# A nanobody against a Pseudidiomarina Fe-S metabolism associated protein

A glycine lies at the heart of this site, in a loop just beyond a helix, where its lack of a side chain leaves the backbone open to a partner. The target is an Fe-S metabolism associated domain-containing protein from Pseudidiomarina, possibly just one domain of it, and the binder is a 114-residue nanobody.

Target sequence: MGGREQRMRFLVQQAATLPTFSAVERDMAQEVFGCEARVWLLLNLRPDDTAEDSIEVRFDSESRVVKGLLALIQQAVDGASAQQVADYDLDAHLAALGLTDFVSSSRRNGLRAAVTLLKESAARPG

Starting binder: QVQLVESGGGLVQAEGSLRLSCLVSGDVFDLYIIGWYRQAPGKQREFVARILPGGSAAYADSVRGRFTISKDNSKKTLYLQMGSLQPEDTAVYYCRLYSSGGYWGQGTQVTVSS

In silico complex, binder last:
């Protein structure tokens, strides 16, 4: 009861930090394919006063558990440079949070697809 | 509630070194990007360095190679090791947590004399 319930409650709390995308935002978003639950990514460049690129990253999902996991990814990379996004290690991040055993192989593959799309979208010429 | 408290500023001669610290209260330190900004007199606040939860660091061009950002998750403390300091590094240095509300410390003064 304790460990699994505590981790579920943590993820539900993290999911609550992500606003649900509007219909307009969903139409503009990239959808992540290969996930059992639908996942959307919005990515924008933000100006930085120091000429270092900064990337706005926003996720949404119809699954509350997946949305909680995506919130943790978003928190870790929203505001990062393109190079920092390229260096992001999902498996290491989940391990540091104590979530490796909680995430099924199917769900982890979906999260990897989301991170791959994030990294591809962040890797811009220039 | 989140508080950020900077320390370690002071007066140092050119080519000197200082280490700044930022203590973060609350259970959010390990979840968000955290970084350093600075504001010199008469100038806008500018980015200095940021570090991701996983340890990936980024730096402004003006400080790359001279400054090192790091953190200690167990102590909830962000650090900035500043070396080869020059008068143009004189500024108030601020710690920032990249949460949705945006949290800033009150700043610590660094003054580099020639």
């Amino acid at each position: 009861m304790g460990g699994r319930e505590q981790r579920m409650r943590f993820l539900v709390q993290q999911a609550a930090t992500l606003p649900t995308f509007s219909a307009v935002e969903r139409d503009m978003a990239q959808e992540v394919f290969g996930c059992e639950a639908r996942v959307w990514l919005l990515l924008n460049l933000r100006p930085d006063d120091t000429a270092e690129d900064s990337i706005e990253v926003r996720f949404d999902s119809e699954s509350r558990v997946v949305k909680g996991l995506l919130a943790l990814i978003q928190q870790a990379v929203d505001g990062a440079s393109a190079q920092q996004v390229a260096d992001y290690d999902l498996d290491a991040h989940l391990a540091a949070l104590g979530l490796t055993d909680f995430v099924s192989s199917s769900r982890r593959n979906g999260l990897r697809a989301a991170v791959t799309l994030l990294k591809e979208s962040a890797a811009r010429p220039g | 509630q989140v508080q950020l408290v900077e320390s370690g500023g002071g007066l140092v001669q050119a080519e000197g070194s200082l280490r700044l610290s930022c203590l973060v209260s609350g259970d959010v330190f390990d979840l968000y990007i955290i970084g350093w900004y600075r504001q010199a007199p008469g100038k806008q606040r500018e980015f200095v360095a940021r570090i991701l939860p996983g340890g990936s660091a980024a730096y402004a061009d003006s400080v790359r190679g001279r400054f090192t950002i790091s953190k200690d998750n167990s102590k909830k403390t962000l650090y900035l090791q500043m070396g080869s300091l020059q008068p143009e590094d004189t500024a108030v240095y601020y710690c920032r947590l990249y949460s949705s509300g945006g949290y800033w410390g009150q700043g610590t003064q660094v003054t580099v004399s020639s």

Numbering runs sequentially along each chain, without an antibody scheme. All structures and binding outcomes here are computed rather than measured.

At the start, binder I33, R50 and Y98 all meet that glycine, target G79. On either side, CDR1 reaches target Q75 and A76, and CDR2 reaches target Q84. Edits always refer to binder residues.

## The margins of CDR3 and CDR1

The first candidate is G101D, at a CDR3 glycine with no stable target contact. From what the model says, it likely enhances binding, and it is carried forward. The aspartate finds no lasting partner either, so contacts do not explain the gain.

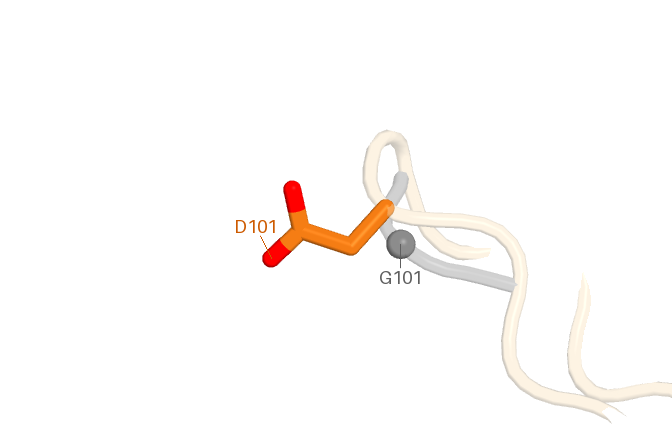
G101D is shown with the old residue gray and the new one orange; target residues, blue in close-ups, are too distant to appear. Each close-up shows one of several predicted models, with close polar atoms joined by dashes; the text follows the consensus of the predictions, so the two can differ.

D30G removes a CDR1 side chain that has no steady hold on the target. Predicted affinity decreases relative to the best design so far, so D30 stays. The glycine also makes no contact, and may simply loosen the loop.

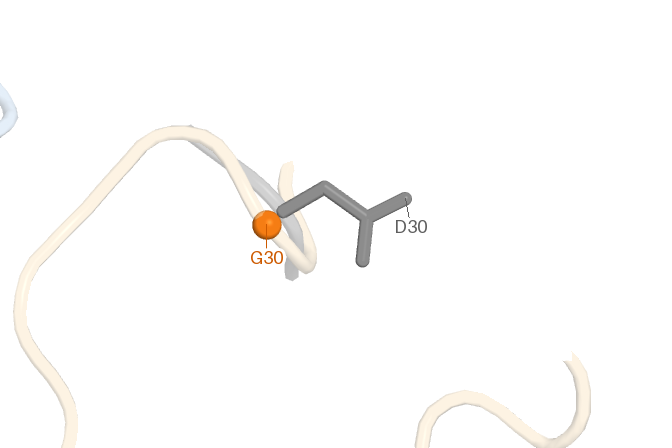
D30G is shown with no target residue in drawing range.

S100T adds a methyl group to a CDR3 serine without a regular target partner. The edit seems inconsequential for predicted binding and is not kept. Threonine likewise stays out of the interface.

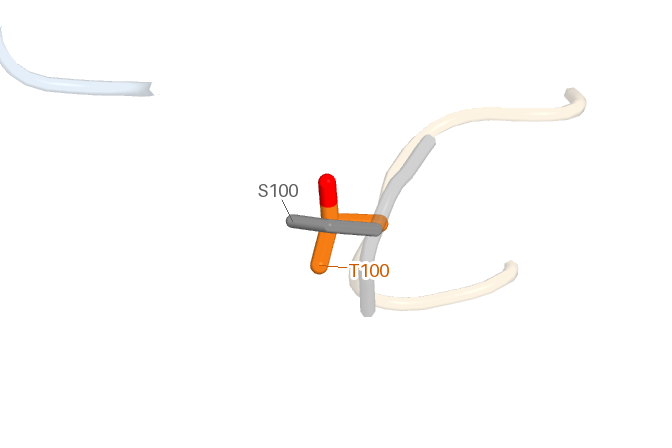
S100T is shown with no target residue near enough to draw.

## CDR2 beside target H93

In I34M+G54L+A57T, binder I34 and G54 start without stable contacts, while A57 grazes target Q84. The combination is modelled as affinity-enhancing and becomes the best design so far. L54 now rests against target H93, M34 makes no contact, and T57 still grazes Q84. Binder R96 also approaches the like-charged target R46. Surface buried by the leucine is a plausible source of the gain, but no edit is isolated here.

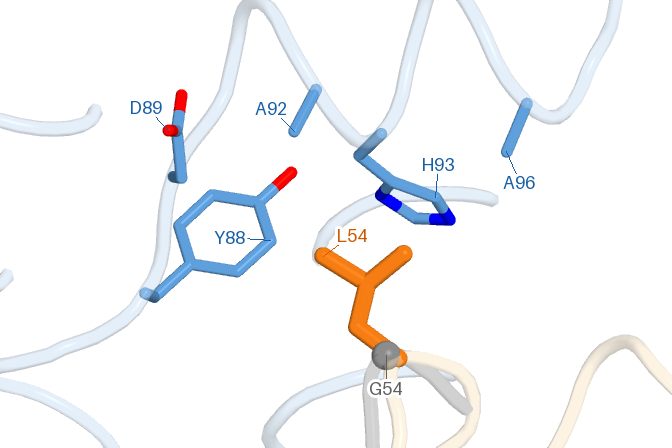
G54L is shown beside target Y88, D89, A92, H93 and A96.

L54P replaces the leucine lying on target H93. By the model's account, it likely diminishes binding, and L54 stays. Proline touches target Y88 as well as H93, and binder Y37 picks up target T50. These added contacts may fail to repay the constraint proline puts on the backbone.

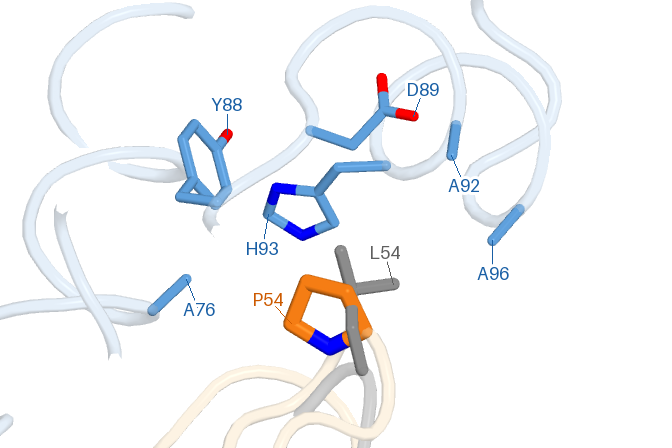
L54P is shown with target Y88, A92, H93 and their neighbours.

## CDR1 and CDR2 around target G79

I33W enlarges a side chain nestled against target A76, V77, G79 and A80. Predicted affinity falls sharply, and the edit is dropped. No reliable binding pose emerges, perhaps because an indole cannot fit so close to the target backbone.

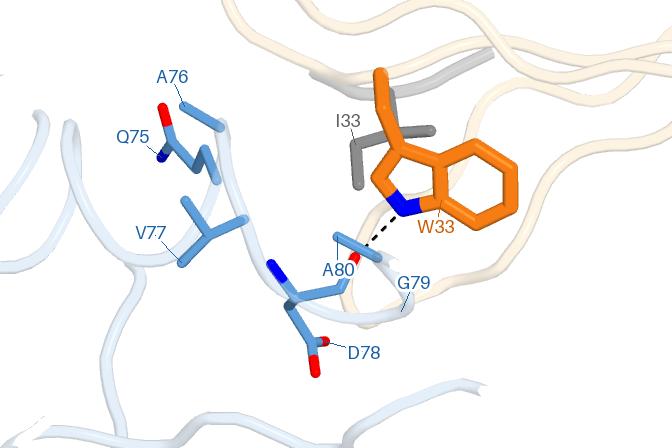
I33W is shown against target Q75 through A80.

L31F+R50W+S56N alters both loops. Binder L31 brushes a patch including target F10 and L72, R50 hydrogen-bonds to the target G79 backbone and lies against Q84, and S56 hydrogen-bonds to Q84. The set seems strongly unfavorable to predicted binding and is discarded. The model cannot place the binder with confidence. Disrupted hydrogen bonds or added bulk could be responsible.

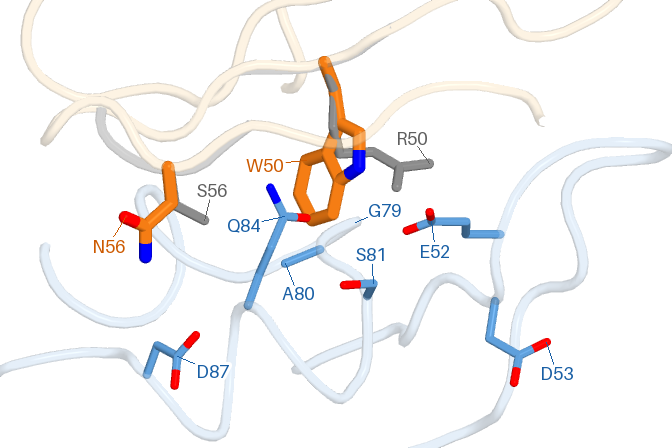
R50W+S56N is overlaid on the earlier pose, near target E52, G79 and Q84.

L52Y puts a phenol where leucine sits against target A80 and Q84. It is computed to be a strongly affinity-reducing change, so L52 remains. The complex has no dependable pose, which suggests that this space suits a smaller, aliphatic side chain.

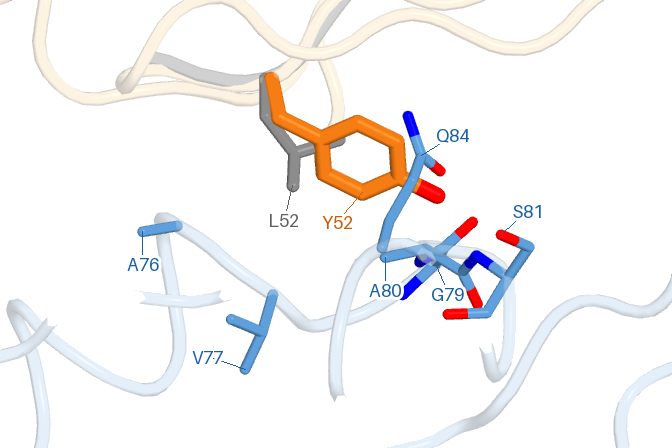
L52Y is overlaid on the earlier pose, near target A80, S81 and Q84.

Y32K+I33P+S99A replaces the tyrosine hydrogen-bonded to target Q75, the isoleucine beside target G79, and a serine with no stable contact. The model says it likely diminishes binding greatly, and it is set aside. With no trustworthy pose, the loss cannot be divided among the edits.

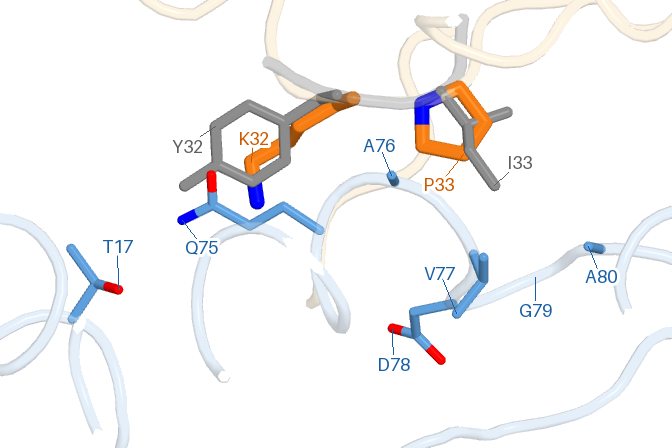
Y32K+I33P is shown with target T17 and Q75 through A80.

I33P alone tests the packing against target A76, V77, G79 and A80. Against the best design so far, modelled affinity decreases steeply, and I33 stays. Proline retains only A76, and binder Y32 loses its hydrogen bond to target Q75. New contacts from binder Y37 to target T50 and from binder R50 to target Q84 do not compensate. Proline probably fills the space poorly and distorts CDR1.

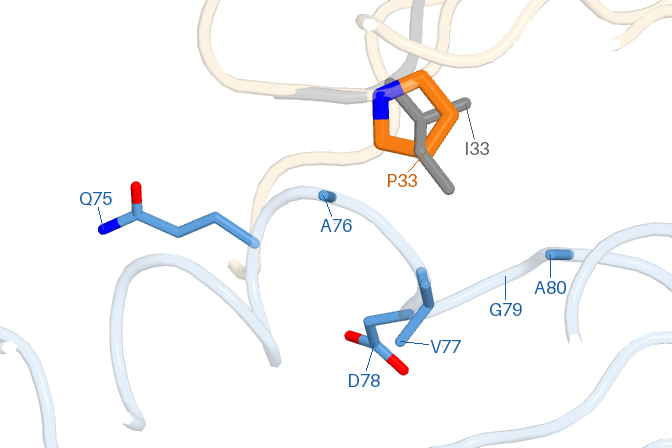
I33P is shown against target Q75 through A80.

I33L+L54I+S56T makes conservative swaps at positions facing target G79, H93 and Q84, respectively. It appears highly unfavorable to predicted binding and is not kept. L33 preserves the old partners and adds a backbone hydrogen bond to target Q75, while I54 still meets H93. T56 keeps the backbone hydrogen bond to Q84 but loses the side-chain one, and binder L52 leaves target A80. Exact shape may matter more than chemical similarity here, though no single edit can be blamed.

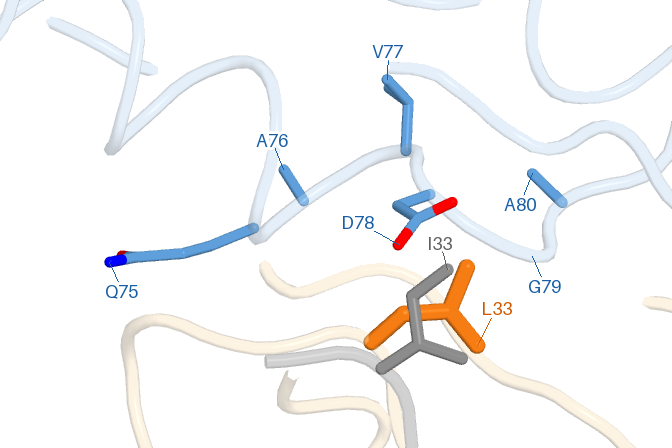
I33L is shown against target Q75 through A80.

R50T+L52F+P53L changes the CDR2 residues that together cover target A76, G79, A80 and Q84. In the model this is a severely affinity-reducing change, and it is dropped. No convincing pose forms. Threonine is probably too short to reach G79, and the larger neighbours may crowd the surface.

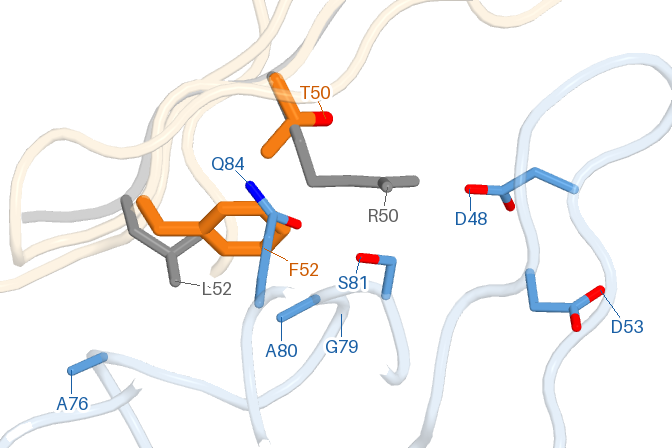
R50T+L52F is overlaid on the earlier pose, near target G79, A80 and Q84.

## The helical flank near target H93 and F10

L54F exchanges the leucine on target H93 for an aromatic residue. From the prediction, it likely weakens binding considerably, so L54 stays. The ring touches target A96 as well as H93, so the contacts offer no clear explanation. Taken with proline, it suggests that fit counts for more than extra partners.

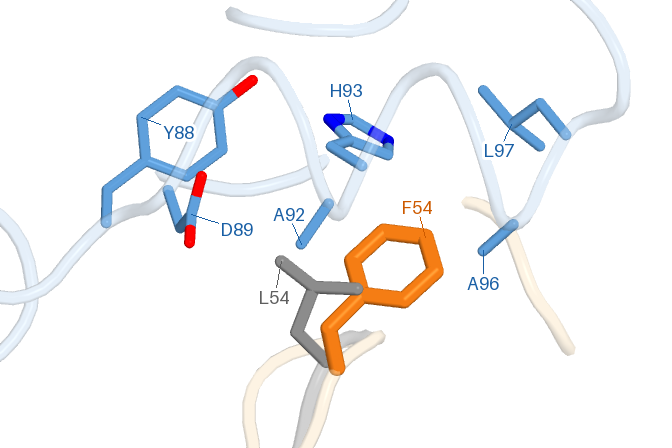
L54F is shown with target H93, A96, L97 and their neighbours.

L31I+I33R+S56K alters the light contact near target F10, the packing around G79 and the hydrogen bonds to Q84. Computed affinity drops far below that of the best design so far, which stands. The pose is uncertain, and long, charged side chains may be hard to accommodate at such close contacts.

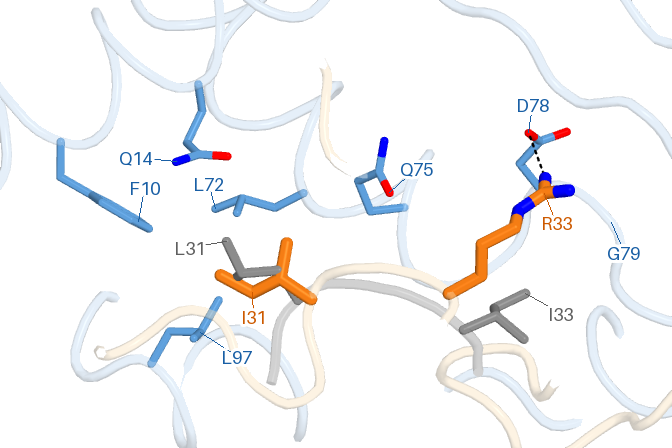
L31I+I33R is shown with target residues including F10, Q75, D78 and G79.

## CDR3 opposite target D78 and G79

Y98G removes the ring that lies on target G79. It seems favorable to predicted binding and joins the best design so far. G98 has no stable contact, but binder I33 and S99 now reach target D78. I33 also gains a backbone hydrogen bond to target Q75 while leaving A76 and V77. Removing the ring may let both loops settle differently against the target.

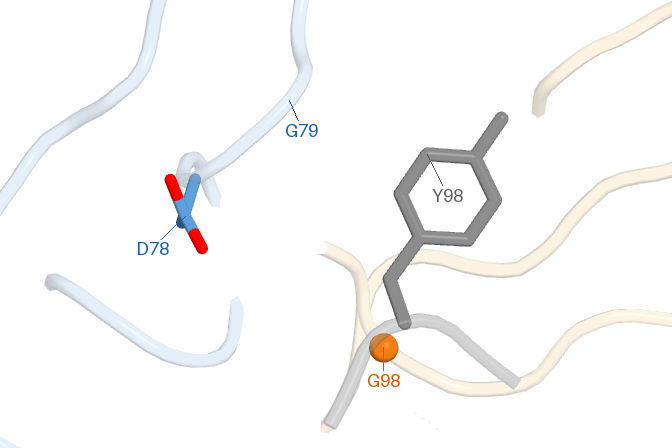
Y98G is shown beside target D78 and G79.

S100R replaces a serine that by now hydrogen-bonds to target E56 and D78. It is predicted to be an affinity-neutral change, and S100 stays. Arginine forms salt bridges with both acids, and binder S99 gains a hydrogen bond to D78. However, the new charge also sits near target R58, and that repulsion, along with the lost serine bonds, may cancel the benefit.

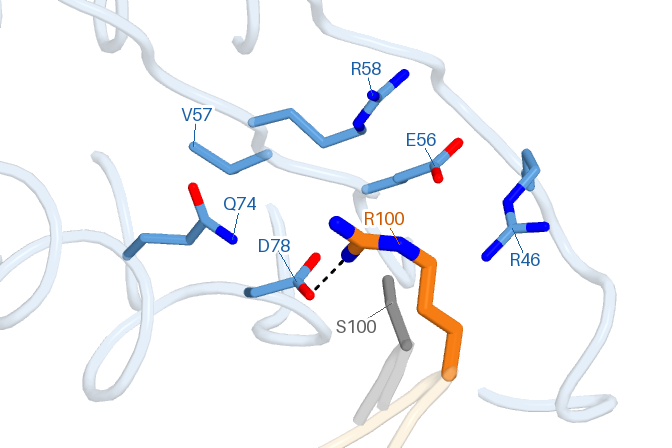
S100R is shown with target residues including E56, R58 and D78.

## The whole interface

The best design overall carries I34M+G54L+A57T+Y98G+G101D. It is predicted to bind far better than the start, with a confidently modelled interface.

Final binder: QVQLVESGGGLVQAEGSLRLSCLVSGDVFDLYIMGWYRQAPGKQREFVARILPLGSTAYADSVRGRFTISKDNSKKTLYLQMGSLQPEDTAVYYCRLGSSDGYWGQGTQVTVSS

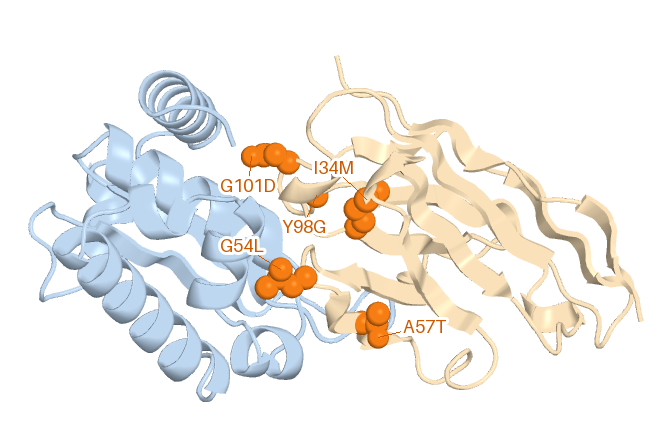
The final complex is shown with the target pale blue, the binder pale orange and the changed side chains as orange spheres.

The predictions favor a close fit around target Q75 through Q84. Binder I33 and L52 supply medium-sized aliphatic packing, and L54 extends it to target A92 and H93. The polar anchors are binder Y32 on target Q75, binder R50 on target E52 and the G79 backbone, and binder S56 on target Q84, although none is tested alone. Framework Y37 and F47 add contacts to the target loop bearing T50 and E52.

In CDR3, the predictions prefer glycine to tyrosine at 98 and, for unclear reasons, aspartate at 101. Serine at 100 suffices to engage target E56 and D78. They argue against aromatic bulk at binder positions 33, 52 and 54, proline at 33 or 54, and glycine at 30. On this surface, a larger side chain or an added contact does not by itself improve predicted binding.